# Reading the ZapC surface through nanobody mutations

A histidine on one strand of ZapC marks this binding site, with an aspartate nearby, a loop bearing a lysine and a glutamate to one side, and a largely hydrophobic helix to the other. The target is this cell division protein from Pseudaeromonas, or possibly one domain of it, and the binder is a 126-residue nanobody. Every structure and outcome here is a computed prediction, with nothing measured.

Target sequence: MILLPDDQWRWCYDEGRDKLLLDLTDEMQFETAYQAKQLSPSARQSHPFSLEDASYYFHLLECIGELPFSEPERVQLVLNAIAFCRFGKPMMPQSWYFKEVGLQPQPPLLGEVFSLIAEQGHGDFLVIEPGDKASVCLFLGDRLPVAEDKCLRQSSVIKVMNNRLVPFHAVSRALMQLA

Starting nanobody: QVQLVESGGGLVQAGGSLRLSCAASGRTSIILAMGWFRQAPGKEREIVGAIRWSLGGTYYADSVRGRVTISRDYAQNTVYLQMNSLKPEDTAVYYCAAVGYQIESGSDYVERKVYWGQGTQVTVSS

Structure prediction before any mutation:
């Protein structure tokens, strides 16, 4: 059973935990992956879970619906994506962690899933803020080392130039073309 | 470089089931996706389905949807194709394929590569 947004849902910040939260019911909270240093100052205030947030919620759930996450994991990923879309600080691209792909990039769409390739491995990312040249992406996997002192965890957010994104459709099409 | 070895093909009666396996060896850390293709006599090679390697999301061609399942054993670098309710038109050579990338150490670029197995024959008798 999928969790449905309620107009009583509210974003709030917990100073003690240093985390952005979403109050769901009197007894139930969702703790996002994000701390104040990643978020705009407005994240420190209480906000309703808006109609726009609800629209994102259903769209992103559909976008990752075919991926083999449990229902709780799927909800957590989507709520984290919304939290960062609404309250995240502007980011500079950090594309040097990832290899360029030799194709001319096209801007991605919100909710598309791409692979990024680092020196030590690769992982799959959800586009949460598409851009003409660079896009903000949310890591869907458990762990991806990208540098000696930097490892991405599930729901980590990074901005990269679009020429690093390896689309799933291109991977499937490459297989089909050789058939 | 990645090598792919298929197994599990053979003769089966219509309505039966068969499970194909494809083991990847070599530099398997570069695999982004694996898939299955088939080529019937006198026809073009066609995709059967594919699986994302890291997350496990699957894709199936419409002609086989509901009758096949692709799965993986991540630890053994093996992908499987379970085929049920087999029909004579499923008779074909089945090929495993992997999409990966090639990188020279220190390069800023990658080249996408496709690797193929040698194929395994599946024959469905009526």
């Amino acid at each position: 059973m999928i969790l449905l947004p309620d107009d009583q849902w509210r974003w709030c910040y917990d100073e003690g935990r240093d985390k952005l939260l979403l109050d769901l019911t009197d007894e139930m909270q969702f703790e996002t992956a994000y701390q104040a240093k990643q978020l705009s100052p407005s994240a420190r205030q209480s906000h309703p879970f808006s109609l726009e947030d609800a629209s994102y919620y259903f769209h992103l759930l559909e976008c990752i619906g075919e991926l083999p996450f449990s229902e709780p994991e799927r909800v957590q990923l989507v709520l984290n994506a919304i939290a960062f879309c609404r309250f995240g600080k502007p980011m500079m691209p950090q594309s040097w962690y990832f290899k360029e792909v030799g194709l001319q990039p096209q801007p991605p769409l919100l909710g598309e899933v791409f692979s990024l390739i680092a020196e030590q491995g690769h992982g799959d990312f959800l586009v949460i803020e598409p851009g003409d040249k660079a896009s903000v992406c949310l890591f869907l996997g458990d762990r991806l080392p990208v540098a000696e002192d930097k490892c991405l965890r599930q729901s980590s957010v990074i901005k990269v130039m679009n020429n690093r994104l390896v689309p799933f459709h291109a991977v499937s099409r490459a297989l089909m073309q050789l058939a | 470089q990645v090598q792919l070895v298929e197994s599990g093909g053979g003769l089966v009666q219509a309505g039966g089931s068969l499970r194909l396996s494809c083991a990847a060896s070599g530099r398997t850390s570069i695999i982004l996706a694996m898939g299955w293709f088939r080529q019937a006599p006198g026809k073009e090679r066609e995709i059967v389905g594919a699986i994302r390697w890291s997350l496990g999301g699957t894709y199936y061609a419409d002609s086989v949807r509901g009758r096949v399942t692709i799965s993986r054993d991540y630890a053994q670098n093996t992908v499987y194709l379970q085929m049920n309710s087999l029909k004579p038109e499923d008779t074909a050579v089945y090929y495993c394929a992997a999409v990966g990338y090639q990188i020279e150490s220190g390069s800023d670029y990658v080249e996408r590569k496709v690797y193929w197995g040698q194929g395994t024959q599946v024959t469905v008798s009526s």

Numbering runs sequentially along each chain, without an antibody scheme. Every mutation is in the nanobody, and each mutant is compared with the baseline, the best design up to that point.

At the start, the nanobody's CDR1 lies against the target's H122, and CDR2 reaches the target's D124. CDR3 runs along the target's K99–V101 loop, while framework residues cover the target helix around L175.

## L32I/V110A

Q: What comes of L32I in CDR1 together with V110A in CDR3?

A: The mutant ranks better and becomes the baseline. I32 rests against the target's H122, as leucine did. A110 keeps its backbone hydrogen bond to the target's E100 and its contact with K99, but gives up V101 and I117. The binder's Y101 now reaches the target's V101 and V166, and its I103 meets E119. The smaller alanine may let CDR3 settle closer, though either mutation could be responsible.

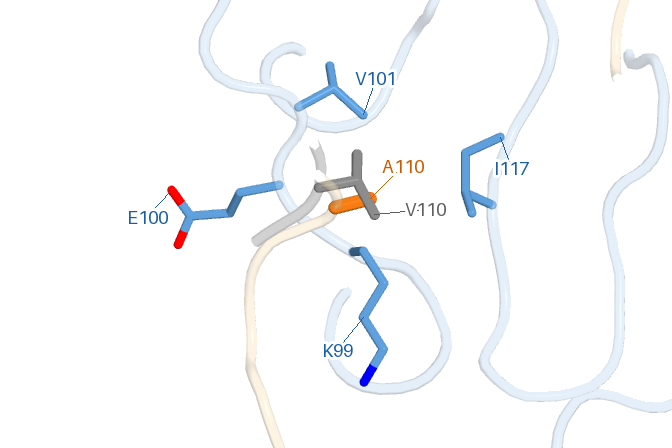
V110A beside the target's K99, E100, V101 and I117, with the old side chain gray, the new one orange and target residues blue. Throughout, dashed lines are the polar contacts of just the one model drawn; the text follows the consensus of the predictions, so the two can differ.

## Y109R

Q: How does Y109R in CDR3 fare?

A: It ranks better and is carried forward. Tyrosine lay against the target's E100, and arginine forms a salt bridge with it, so charge pairing plausibly explains the gain. Elsewhere, the binder's R27 picks up a salt bridge and a backbone hydrogen bond with the target's E119, which may also contribute.

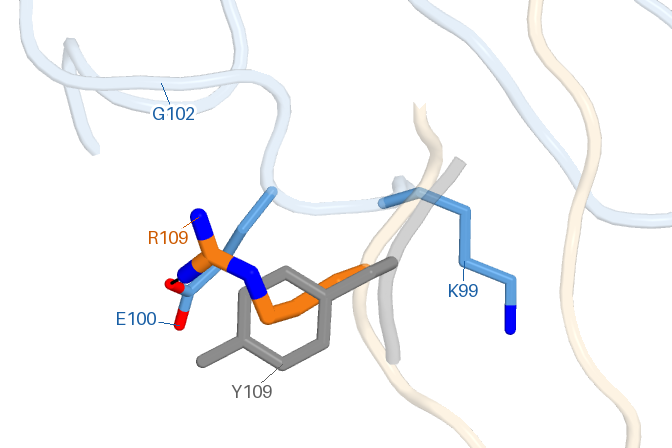
Y109R with the target's K99, E100 and G102.

## I31A/Y101R

Q: What happens with I31A in CDR1 and Y101R in CDR3?

A: This pair ranks far worse and is dropped. In the baseline, I31 hydrogen bonds through its backbone to the target's H122, and Y101 covers the target's V101, I117 and V166. The mutant cannot be placed reliably, so its contacts are unknown. A charge on that hydrophobic patch is a likely cause, but I31A may share the blame.

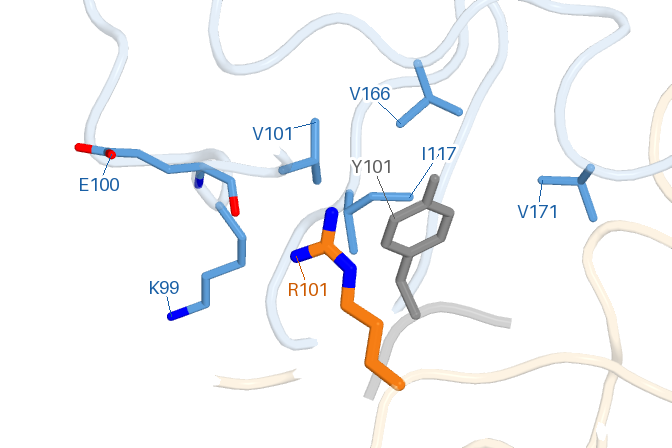
Y101R, laid onto the earlier design's pose, near the target's V101, I117, V166 and V171.

## I32Y/R109H

Q: Where does I32Y in CDR1 with R109H in CDR3 leave the design?

A: It ranks far worse, and the baseline stands. I32 touched the target's H122 and V171. Tyrosine leaves H122, spreads over S115, I117, V166 and V171, and hydrogen bonds to S115 and the backbone of P167. H109 makes a hydrogen bond to the target's E100 in place of the salt bridge, and the binder's R27 loses its salt bridge too. Lost charge pairing or a bulky ring could be at fault. Added contacts evidently do not guarantee a higher rank.

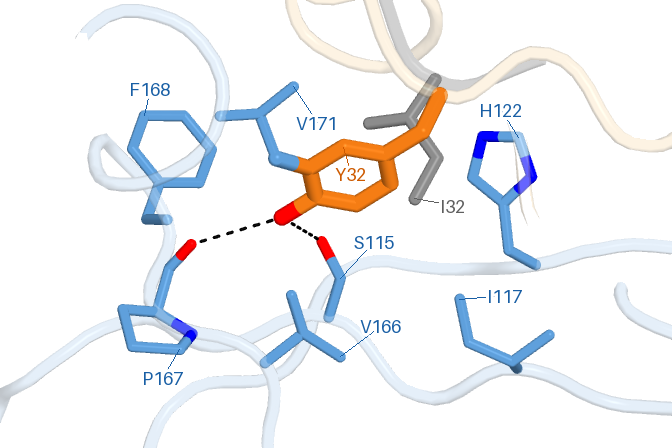
I32Y among the target's S115, I117, H122, V166, P167 and V171.

## W53L

Q: What is the effect of W53L in CDR2?

A: The mutant ranks better and takes over as the baseline. Neither tryptophan nor leucine makes lasting contact with the target. In CDR3, however, Y101 gains the target's V171 and I103 gains its I117. The benefit seems indirect, and the contacts do not reveal how it arises.

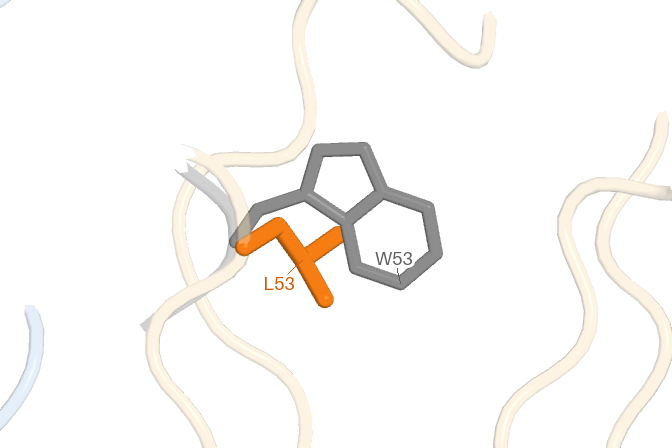
W53L, with no target residue close enough to be drawn.

## Y101K

Q: How does the design respond to Y101K in CDR3?

A: It ranks far worse, so tyrosine stays. The ring sat against the target's V101, I117, V166 and V171, whereas the lysine mutant yields no trustworthy placement. This time the mutation is isolated. Together with the arginine result, it suggests that the patch favors a broad, uncharged side chain over a flexible, positive one.

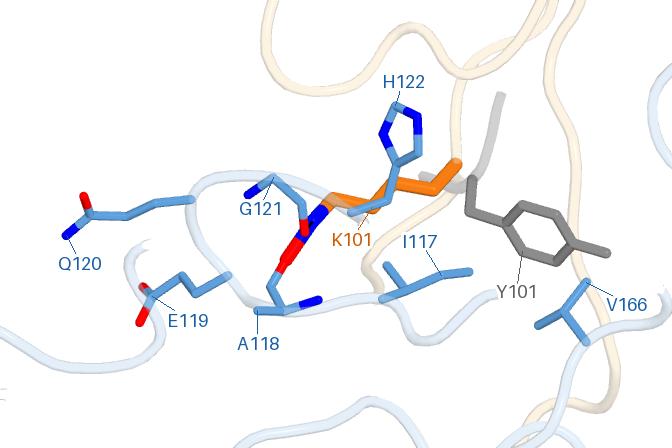
Y101K with the target's I117, E119, H122 and V166.

## V99T/S107N

Q: What do V99T and S107N, both in CDR3, bring?

A: Together they rank far worse and are set aside. T99 touches the target's V171 and L175 just as valine did, and N107 keeps the backbone hydrogen bond to the target's K99. These unchanged contacts do not explain the drop. Burying threonine's hydroxyl against a hydrophobic helix could be costly, but neither mutation is tried alone.

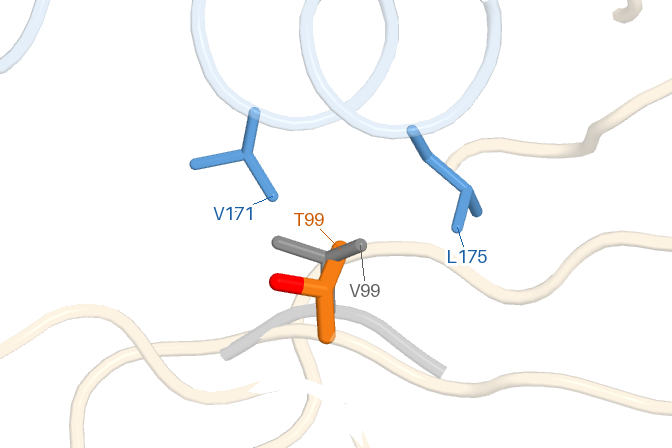
V99T facing the target's V171 and L175.

## R52W

Q: What follows from R52W in CDR2?

A: The design ranks far worse, and arginine is retained. R52 forms a salt bridge with the target's D124, hydrogen bonds to S115 and the backbone of F168, and also lies against F168. Tryptophan touches F168 and V171 but makes none of those polar bonds. CDR1 also loses its salt bridge to the target's E119 and its hydrogen bond to H122. Hydrophobic bulk appears to be a poor substitute for the arginine network.

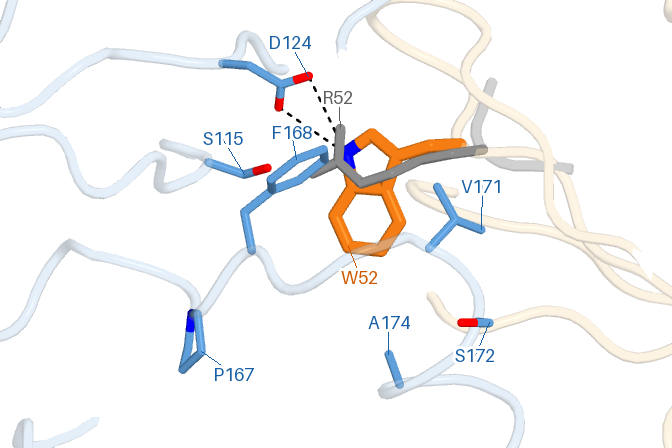
R52W near the target's S115, D124, F168 and V171.

## S105P

Q: How does S105P in CDR3 compare?

A: It ranks about the same, and the baseline keeps its serine. Neither residue engages the target consistently. Proline restricts the backbone, but that seems to bring no clear benefit or penalty at this point in the loop.

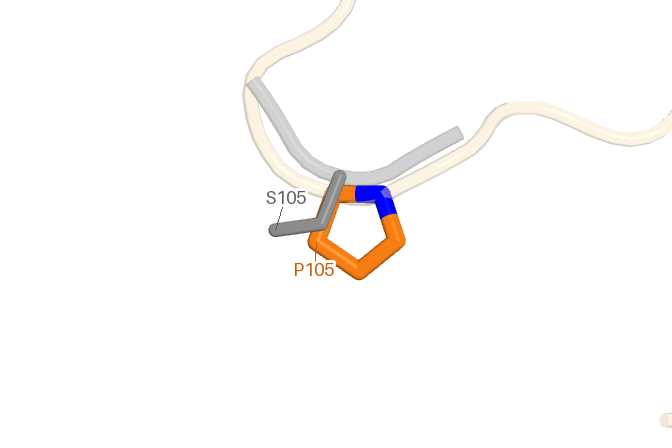
S105P, with no target residue near enough to appear.

## A97L

Q: What results from A97L at the base of CDR3?

A: The mutant ranks worse and is not kept. Alanine only grazes the target's L175 and L178, while leucine makes full contact with both. Elsewhere, the binder's I30 gains contacts, but R27, I31 and Y101 lose interactions with the target's E119, H122 and V171, respectively. The larger side chain may nudge the nanobody out of its fit, although similar shifts need not always be harmful.

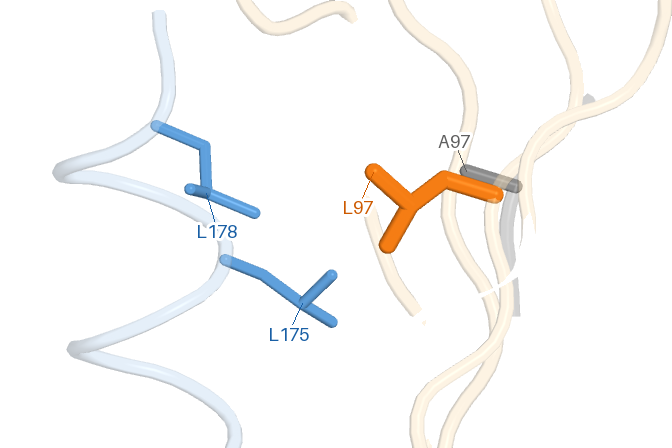
A97L next to the target's L175 and L178.

## R52V

Q: How does R52V in CDR2 turn out?

A: It ranks far worse, leaving the baseline unchanged. Valine still touches the target's F168, but the salt bridge to D124 and the hydrogen bonds to S115 and F168 disappear. The binder's V99 also loses the target's V171. Since both a large and a small hydrophobic replacement rank far lower, arginine's charge and hydrogen bonding are probably what matter.

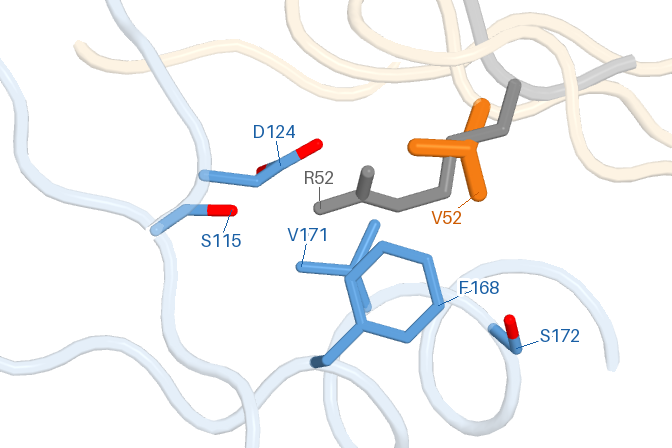
R52V with the target's S115, D124, F168 and S172.

## I31L/R112W

Q: What becomes of I31L in CDR1 combined with R112W in CDR3?

A: The combination ranks far worse and is discarded. L31 preserves the backbone hydrogen bond to the target's H122, and W112 touches the target's A174 as arginine did. The differences lie elsewhere: the binder's D108 gains a salt bridge to the target's R164, but R27 loses its own, and R52 loses its hydrogen bonds to the target's S115 and F168. Disturbing R52 may account for the fall, though which mutation does so is unclear.

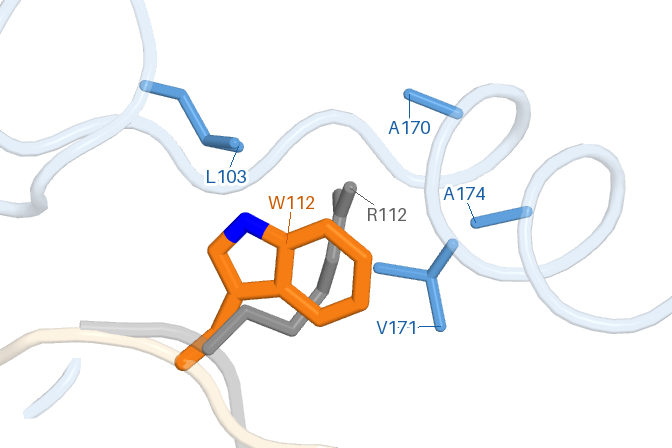
R112W beside the target's A170, V171 and A174.

## I103V/A110V

Q: What does CDR3 make of I103V with A110V?

A: This mutant ranks worse, so I103 and A110 remain. Isoleucine lay against the target's K99, I117 and E119, whereas the shorter valine only brushes K99 and E119. V110 regains the target's V101, but the binder's S107 loses its backbone hydrogen bond to the target's K99. The loop may sit less snugly, through either mutation or both.

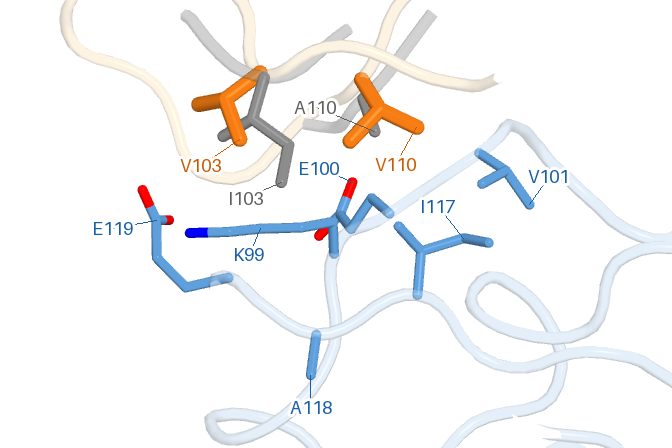
A110V and I103V with the target's K99, E100, V101, I117 and E119.

## I30T/I32V

Q: How do I30T and I32V in CDR1 perform?

A: They rank worse and are left behind. I30 made only slight contact with the target's H122, and threonine is similarly marginal at E119 and H122. V32 keeps isoleucine's contacts with the target's H122 and V171. In CDR3, Y101 loses the target's V171 and I103 loses its I117. Smaller CDR1 side chains may support the neighboring loop less well, but their effects cannot be separated.

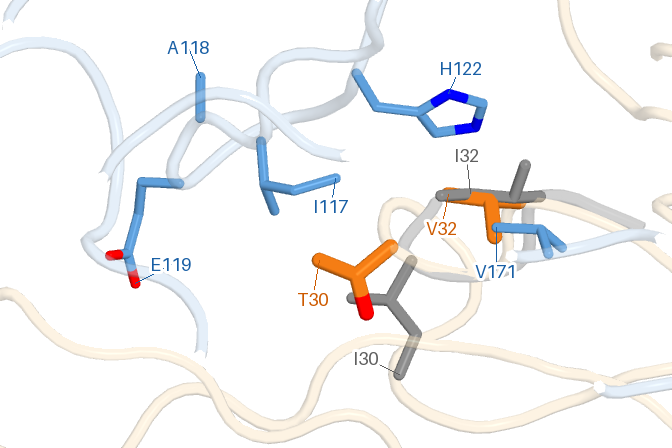
I32V and I30T near the target's I117, E119, H122 and V171.

## T28N/G57S

Q: What happens with T28N in CDR1 and G57S in CDR2?

A: The mutant ranks better and becomes the baseline. Neither original residue had a persistent target contact. Now N28 lightly touches the target's E119, and S57 rests against its P68. The binder's I30 settles onto the target's I117, G121 and H122. These gains may outweigh the loss of R27's salt bridge, I31's hydrogen bond and Y101's contact with the target's V171. Neither mutation can be credited alone.

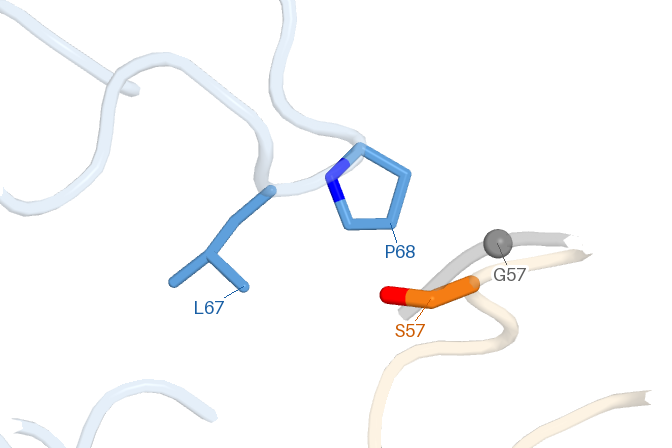
G57S beside the target's L67 and P68.

## The resulting design

The best design overall carries T28N/L32I/W53L/G57S/Y109R/V110A. It ranks far better than the start, and its interface is predicted with confidence.

Final nanobody: QVQLVESGGGLVQAGGSLRLSCAASGRNSIIIAMGWFRQAPGKEREIVGAIRLSLGSTYYADSVRGRVTISRDYAQNTVYLQMNSLKPEDTAVYYCAAVGYQIESGSDRAERKVYWGQGTQVTVSS

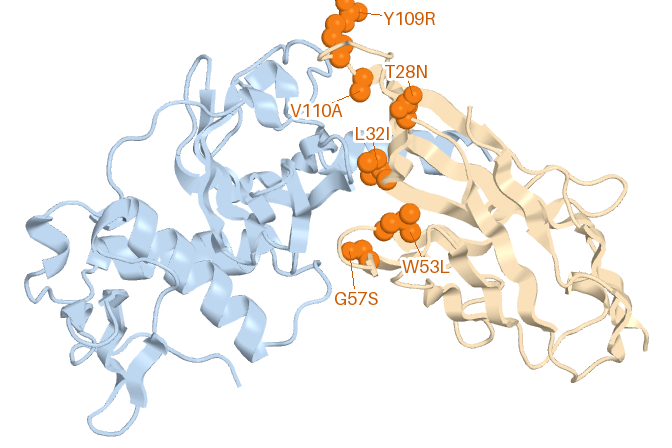
The whole final complex, with the target pale blue, the binder pale orange and the side chains that differ from the start as orange spheres.

## What ZapC wants from a binder

The predictions most clearly favor two residues. The binder's R52 pairs with the target's D124 and hydrogen bonds to S115, S172 and the backbone of F168. The binder's Y101 lays an uncharged ring across the target's V101, I117 and V166.

Around them, the favored design is mostly hydrophobic. Its I30 and I32 cover the target's I117 and H122, and its L55 meets the target's L67–F69 loop and L140. Its V99, with F37, I47, V114 and W116, lines the target helix from V171 to L178, though those last four are never varied.

Along the target's K99 and E100, the predictions favor backbone hydrogen bonds from the binder's S107, D108 and A110, with I103 alongside. Arginine is preferred to tyrosine at binder position 109, although its salt bridge is not among the final design's contacts.

In the binder, the predictions argue against hydrophobic replacements at 52, positive charge at 101 and leucine's bulk at 97. Paired mutations also suggest caution with a polar residue at 99, large rings at 32 or 112, and shorter side chains at 30, 32 or 103. A new contact is best judged by what happens across the rest of the interface.